# Tuning a minibinder against a bacterial galactosyldiacylglycerol synthase

The target is a bacterial galactosyldiacylglycerol synthase, possibly just one domain of it.

Target sequence: MPIHLTDLADGREIGTLTDEQFAFLADRLESEDADDDDYYLNKETLDTFEQQGADPHVVALLRTAMANRAEMDIRWQRVEEDLTAHQA

Starting binder: SMREKELLGELKDTVDAIKNPELKEIGEKLHNRLNKEGLYYISNAAMGLMMKVLRYAKENPDKVSDEDKKLAIRIRAIVDKMVAYSKELRAQ

Folding the sequences together gives this model.
């Protein structure tokens, strides 16, 4: 089930992650509250993820989104596939 | 320890001066987390709270006074000093 990531600075889409890819991030990042759906990332965070064996696609996605900034806030949302789409 | 107490005190005093209640609550969460965790390693969650202070002030210009905006900027400056101190400690 895909996890949709957005950049909180401008609301732009960063990309989607699988549950396994997202779990890697969630296990290593703490949010302020249990109900929060955002994370703070900086360049050191991305370097650490790479060193710890994160999926290279995920690291590349986040580096591209952060670009030349030193830090980025992201928001995640679990998006259910529409398995009940109407039959024509 | 003395430097850590000084920085945490500076943050607390700045947060205590905030008048907007929503901004103050975010700042209090930031101070409480940093006070609990210490400054040796500053967590991404703590940095996220600092960014939330800045975002709230930016996104609510009609609710946040000029003085509260200055306090939010001061919070960022204090956290930057805390990050520099954290790096100094970890480099020893």
């Amino acid at each position: 089930m895909p996890i949709h990531l957005t950049d909180l600075a401008d609301g732009r889409e960063i990309g989607t992650l699988t549950d396994e890819q997202f779990a890697f991030l969630a296990d290593r990042l703490e949010s302020e509250d249990a109900d929060d759906d955002d994370y703070y990332l900086n360049k050191e965070t991305l370097d650490t993820f790479e060193q710890q064996g994160a999926d290279p696609h995920v690291v590349a996605l986040l580096r591209t989104a952060m670009a030349n900034r030193a830090e980025m806030d992201i928001r995640w949302q679990r998006v259910e596939e529409d398995l009940t789409a109407h039959q024509a | 320890s003395m430097r850590e107490k000084e920085l945490l005190g500076e943050l607390k005093d700045t947060v205590d001066a905030i008048k907007n209640p929503e901004l103050k609550e975010i700042g209090e969460k930031l101070h409480n987390r940093l006070n609990k965790e210490g400054l040796y390693y500053i967590s991404n969650a703590a940095m996220g709270l600092m960014m939330k202070v800045l975002r709230y002030a930016k996104e609510n210009p009609d609710k946040v006074s000029d003085e509260d905006k200055k306090l939010a900027i001061r919070i960022r400056a204090i956290v930057d000093k805390m990050v520099a101190y954290s790096k100094e400690l970890r480099a020893q």

All structures and effects on binding described here are computed estimates, presumably reasonable but never measured.

## 1. What does Ala45Met/Met51Arg do to the starting binder?

This mutant is far less likely to bind, by the model. In the parent (the best design so far), binder Ala45 rests against target Glu30, and binder Met51 against target Tyr40, Glu71 and Asp73. The mutant has no reliable placement on the target, and either change could be responsible.

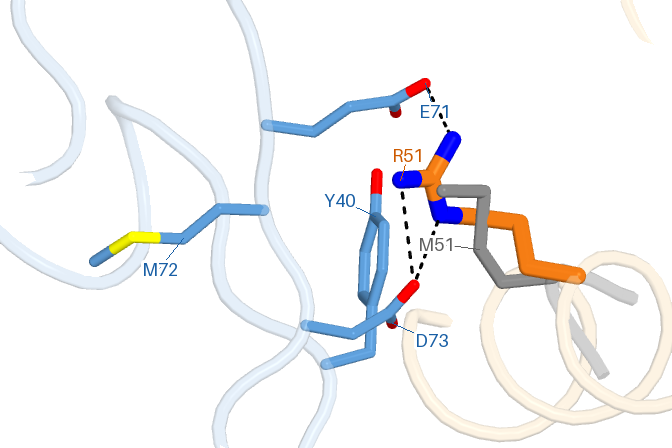
Met51Arg beside target Tyr40, Glu71, Met72 and Asp73, with the old side chain gray, the new one orange and target residues blue. In every panel, a dashed line is a polar contact in that particular model; the text follows the consensus of the predictions, so the two can differ.

## 2. How does Glu37Phe/Arg76Phe fare?

The calculation strongly disfavors it. Binder Glu37, in helix 2, sits near the like charge of target Glu30, while Arg76, in helix 4, forms a salt bridge with target Glu71. Phenylalanines would remove both the repulsion and the attraction, and no convincing complex emerges.

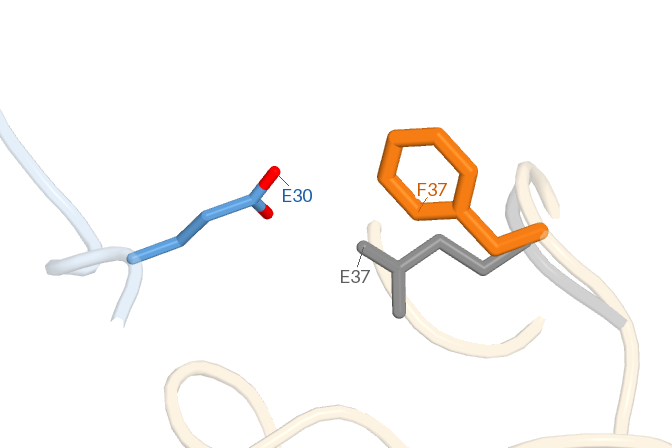
Glu37Phe near target Glu30, laid onto the parent's pose.

## 3. What comes of Glu37Gln/Arg90Asn?

The pair is predicted to be tolerated, with no clear gain, so the parent stays. Neutral Gln37 only grazes target Glu30, and Asn90 gives up the salt bridge to target Glu44. The two effects may cancel, or neither may matter much.

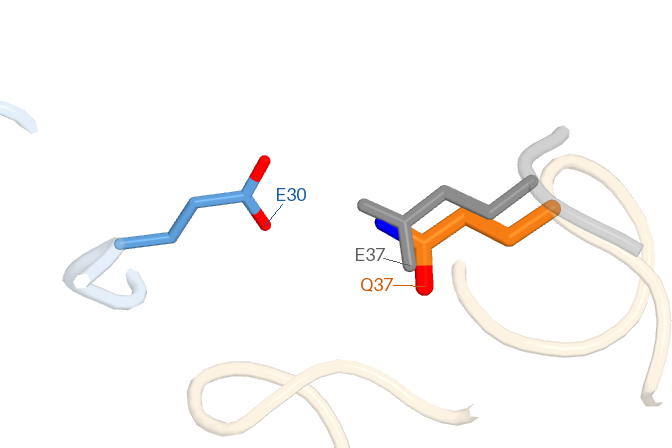
Glu37Gln near target Glu30.

## 4. Does Arg33Lys/Arg76His make a difference?

It is predicted to be damaging, and its position on the target is uncertain. Binder Arg33 pairs with target Glu30 and hydrogen-bonds to the backbone of target Glu32. Lysine keeps the charge but offers fewer hydrogen bonds, and a short, mostly neutral histidine probably cannot replace Arg76 opposite target Glu71.

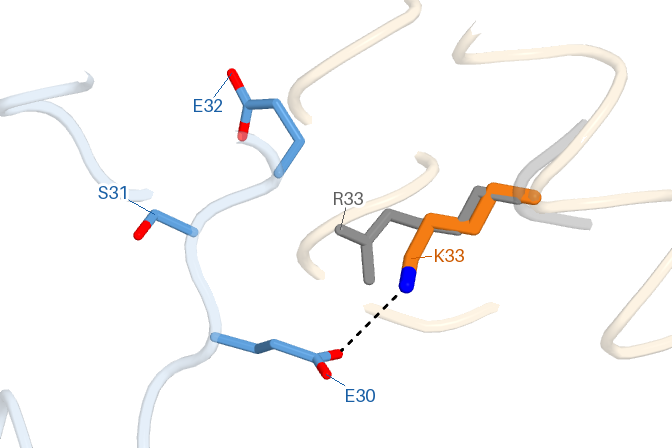
Arg33Lys with target Glu30, Ser31 and Glu32.

## 5. What about Lys29Phe/Arg76Lys?

By the model, this mutant is much less likely to bind, and it finds no dependable pose. Phenylalanine cannot make the salt bridge from binder Lys29 to target Asp33. Lys76 stays positive but may not reach target Glu71 as arginine does.

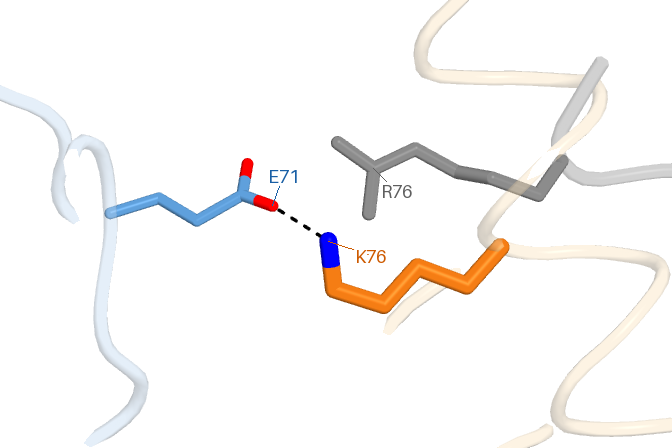
Arg76Lys with target Glu71.

## 6. Where does Ala45Leu/Arg74Glu lead?

It is favored by the calculation and becomes the parent. Where alanine touched only target Glu30, Leu45 in helix 3 lies along the target loop at Glu30, Ser31 and Glu32. Binder Glu37 also no longer sits close to target Glu30. Position 74 has no lasting target contact before or after, so broader packing is a plausible explanation, though neither change is tried alone.

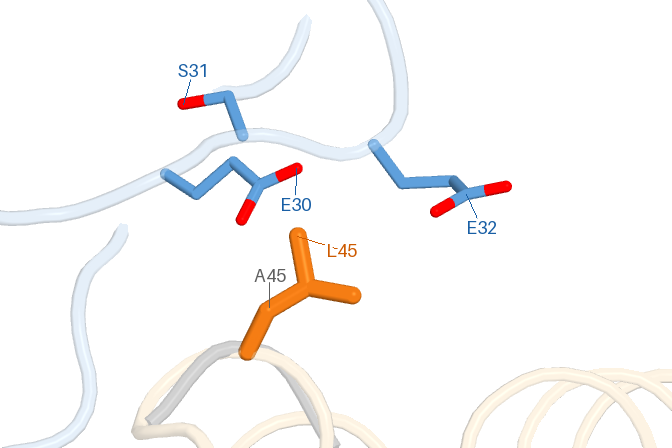
Ala45Leu with target Glu30, Ser31 and Glu32.

## 7. How does the model judge Met51Lys/Lys52His?

The pair is predicted to be severely damaging, leaving no trustworthy pose. Lysine might suit the target acids around binder position 51, Glu71 and Asp73, but histidine would probably forfeit the salt bridge from Lys52 to target Asp38.

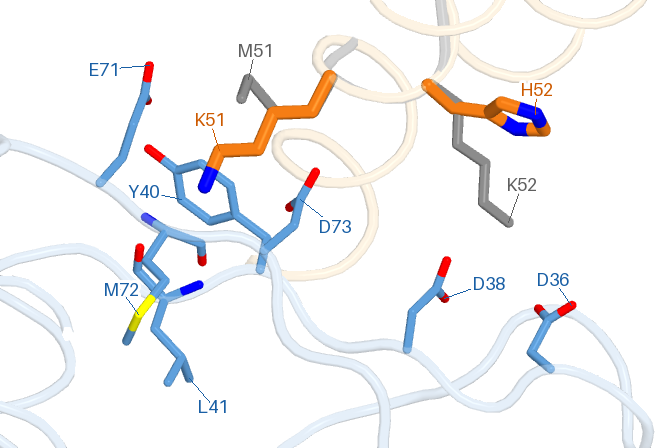
Met51Lys/Lys52His laid onto the parent's pose, with target residues including Asp36, Asp38, Tyr40, Glu71 and Asp73.

## 8. What follows from Arg33His/Leu45Met?

The calculation disfavors it. Met45 covers the same three target loop residues as leucine, whereas His33 loses the salt bridge to target Glu30 and only brushes target Glu32. The missing charge pair looks like the main cost.

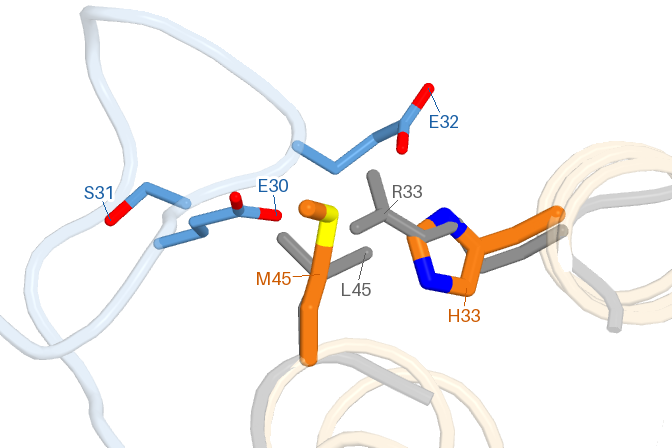
Arg33His/Leu45Met with target Glu30, Ser31 and Glu32.

## 9. What is the effect of Arg33Ser/Asn44Met?

Binding becomes far less likely, by the model, and no clear pose remains. Binder Asn44 nestles against target Leu29 and Tyr40, hydrogen-bonding to the Tyr40 backbone and to target Thr45. Methionine's side chain cannot supply such bonds, and Ser33 has no charge to offer target Glu30.

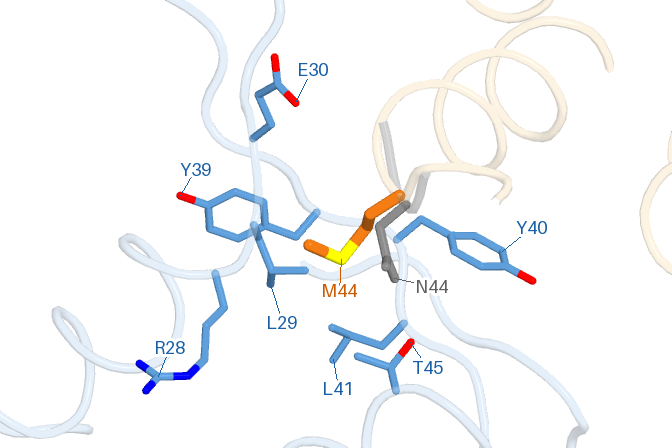
Asn44Met laid onto the parent's pose, with target residues including Leu29, Tyr40 and Thr45.

## 10. How does Leu45Glu/Arg90Lys compare with the parent?

It is strongly disfavored by the calculation. Glu45 still meets target Glu32 but puts a negative charge beside target Glu30, whose salt bridge with binder Arg33 disappears. Binder Arg55 also ends up near the like charge of target Arg75. Arg90 was hardly touching target Glu44, so repulsion at the acidic loop seems a likelier cause than Lys90 losing contact.

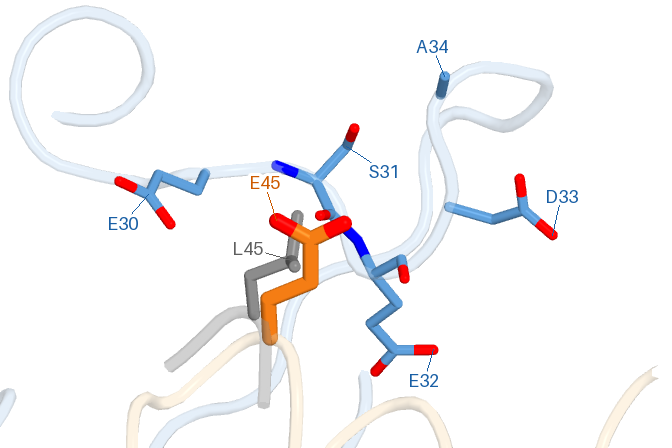
Leu45Glu with the target stretch from Glu30 to Ala34.

## 11. What happens with Asn44Gln/Arg90Tyr?

The model makes this mutant much less likely to bind and cannot place it with confidence. Glutamine keeps the amide of Asn44 but adds a carbon, which may misalign the hydrogen bonds to target Tyr40 and Thr45. Arg90 has little contact to lose, although a bulky tyrosine could bring its own problems.

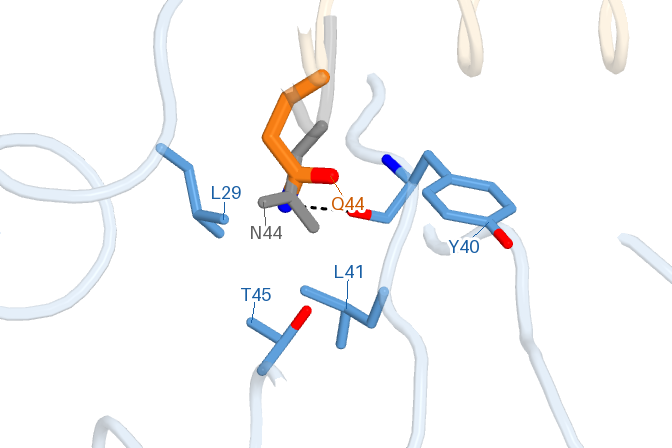
Asn44Gln with target Leu29, Tyr40, Leu41 and Thr45.

## 12. And Arg76Tyr/Arg90Met?

These helix 4 changes are predicted to be highly damaging, with no settled pose. Tyrosine cannot form the salt bridge to target Glu71. Four different replacements of Arg76 have now accompanied a decline, which suggests it matters, though each came with a second change.

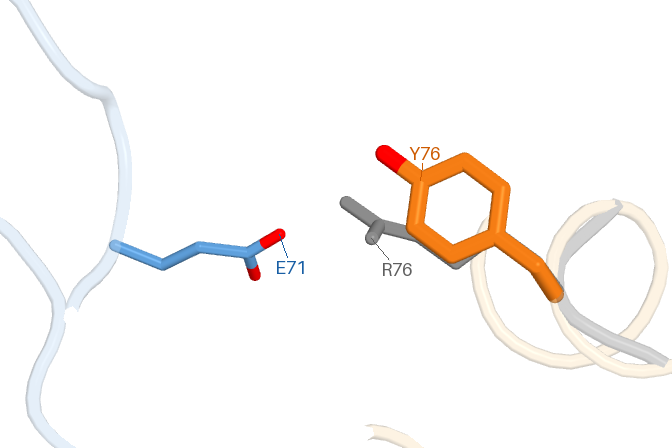
Arg76Tyr near target Glu71, laid onto the parent's pose.

## 13. What does Ala46His/Met51Arg bring?

It is predicted to be highly advantageous and takes over as the parent. Arg51 packs against target Tyr40 and Asp73, as methionine did, and adds salt bridges to target Glu71 and Asp73. Its long stem and charged tip seem well matched to these strand residues. Binder Arg33 also gains packing and a salt bridge with target Glu32.

His46 makes no persistent target contact, but it could help indirectly. Met51Arg also appeared in the disfavored first mutant, so its effect seems to depend on the accompanying changes.

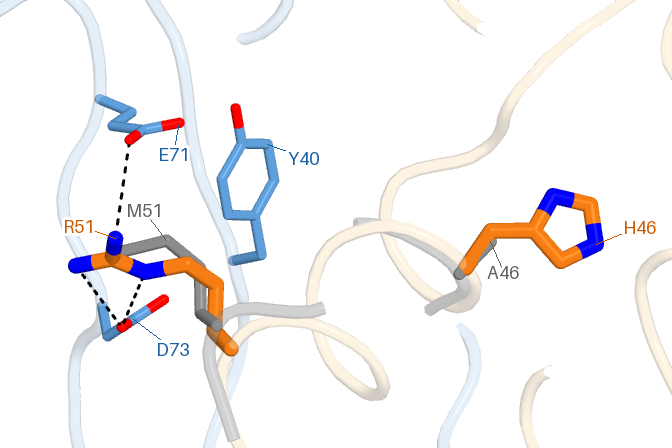
Ala46His/Met51Arg with target Tyr40, Glu71 and Asp73.

## 14. How does Gly48Ile/Leu49Phe turn out?

The calculation heavily disfavors it and yields no credible pose. Binder Gly48 just skims target Tyr40, and Leu49 leans on target Glu32. Both replacements add bulk to this face of helix 3, where there may be no room for it.

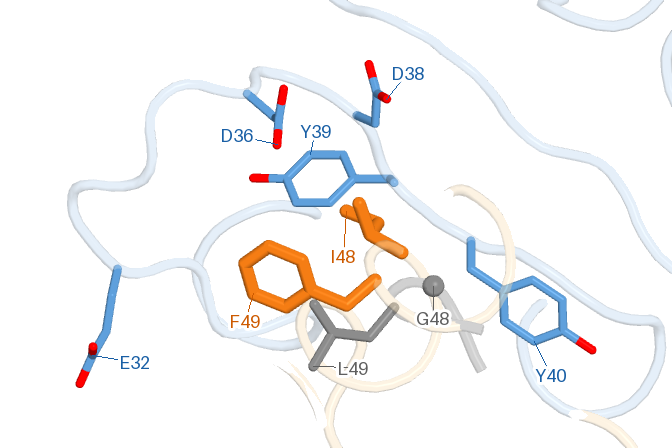
Gly48Ile/Leu49Phe with target Glu32, Asp36, Asp38, Tyr39 and Tyr40.

## 15. What does the model make of Leu23Ile/Lys52Arg?

This mutant is more likely to bind, by the model, and is carried forward. Arg52 bridges target Asp36 and Asp38 just as lysine did, and position 23 still has no regular target contact. Binder Arg33 loses its packing on target Glu32 but keeps the salt bridge. These contacts do not explain the gain, though arginine's broad tip may engage two aspartates more easily.

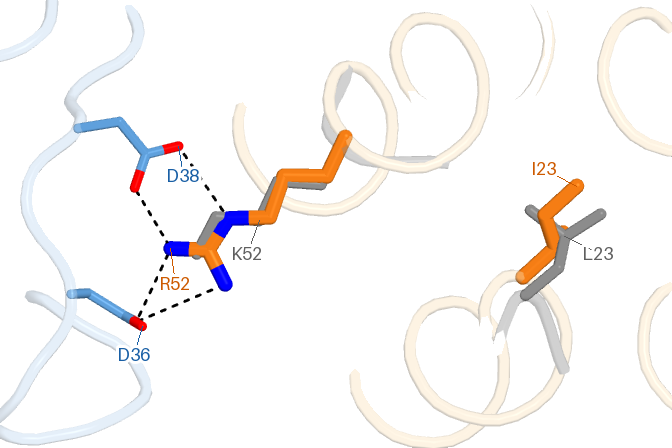
Leu23Ile/Lys52Arg with target Asp36 and Asp38.

## 16. What results from Arg33His/Leu45His?

The pair is predicted to be very damaging. His33 trades salt bridges with target Glu30 and Glu32 for a hydrogen bond to target Asp33. His45 hydrogen-bonds to target Ser31 and Asp36 but no longer packs on Glu30. Binder Lys29 loses its hold on target Glu32 and Asp33, and binder Leu49 leaves Glu32. The new hydrogen bonds apparently cannot make up for these losses.

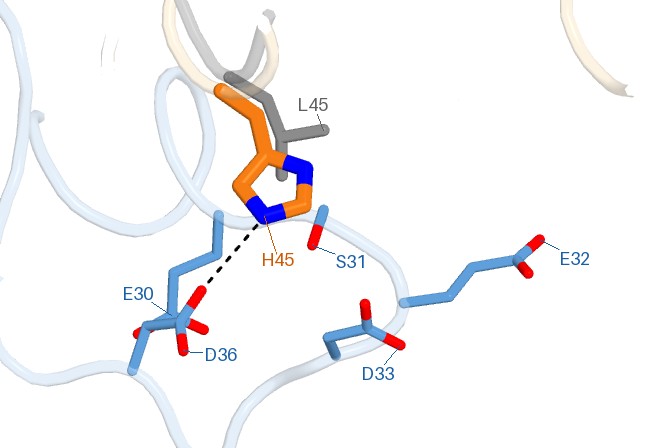
Leu45His with target Glu30, Ser31, Glu32, Asp33 and Asp36.

## 17. How does Arg33Leu/Leu45Arg fare?

It is disfavored by the calculation, so the parent stands. Leu33 gives up both salt bridges and scarcely reaches target Glu32. Arg45 rests on Glu32 instead of target Glu30 and Ser31, forming no salt bridge. A positive charge near the loop seems to need the proper placement.

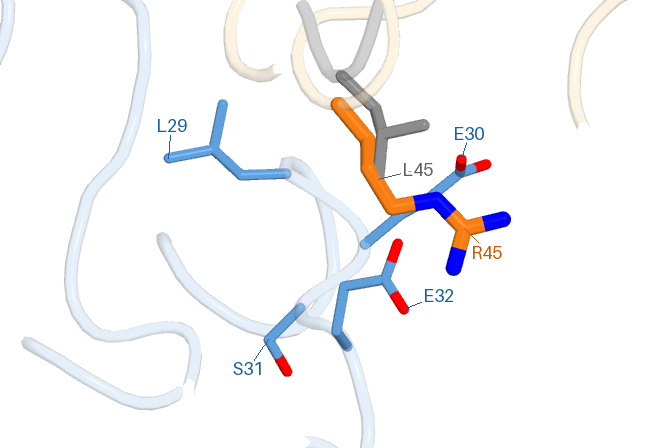
Leu45Arg with target Leu29, Glu30, Ser31 and Glu32.

## What the target wants from a binder

The best design is mutant 15, which carries Leu23Ile/Ala45Leu/Ala46His/Met51Arg/Lys52Arg/Arg74Glu. By the model, it is far more likely to bind than the starting binder, and its interface is confidently predicted.

Final binder: SMREKELLGELKDTVDAIKNPEIKEIGEKLHNRLNKEGLYYISNLHMGLMRRVLRYAKENPDKVSDEDKKLAIEIRAIVDKMVAYSKELRAQ

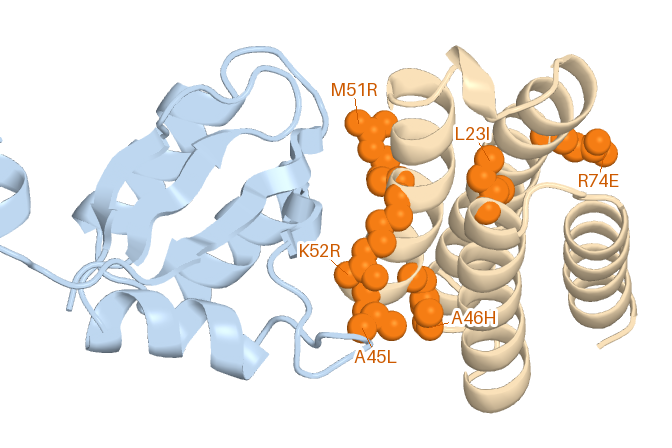
The final complex, with the target pale blue, the binder pale orange and side chains that differ from the start as orange spheres.

The predictions favor long, positive side chains facing this acidic surface. On helix 3, binder Arg51 pairs with target Glu71 and Asp73, Arg52 with target Asp36 and Asp38, and Arg55 with target Asp38 and Asp73. Binder Arg76 adds a second bridge to target Glu71. On helix 2, binder Arg33 holds target Glu30 and Glu32, while Lys29 holds target Asp33.

Among these charges, the calculation favors close packing: a short amide at binder Asn44 for target Tyr40 and Thr45, Met47 against target Tyr40, and leucines at 45 and 49 along the target loop from Glu30 to Glu32.

The predictions argue against an acid at binder position 45, extra bulk at 48 and 49, and replacing Arg33, Asn44 or Arg76. Because every mutant carries two changes, these preferences for single positions remain inferences.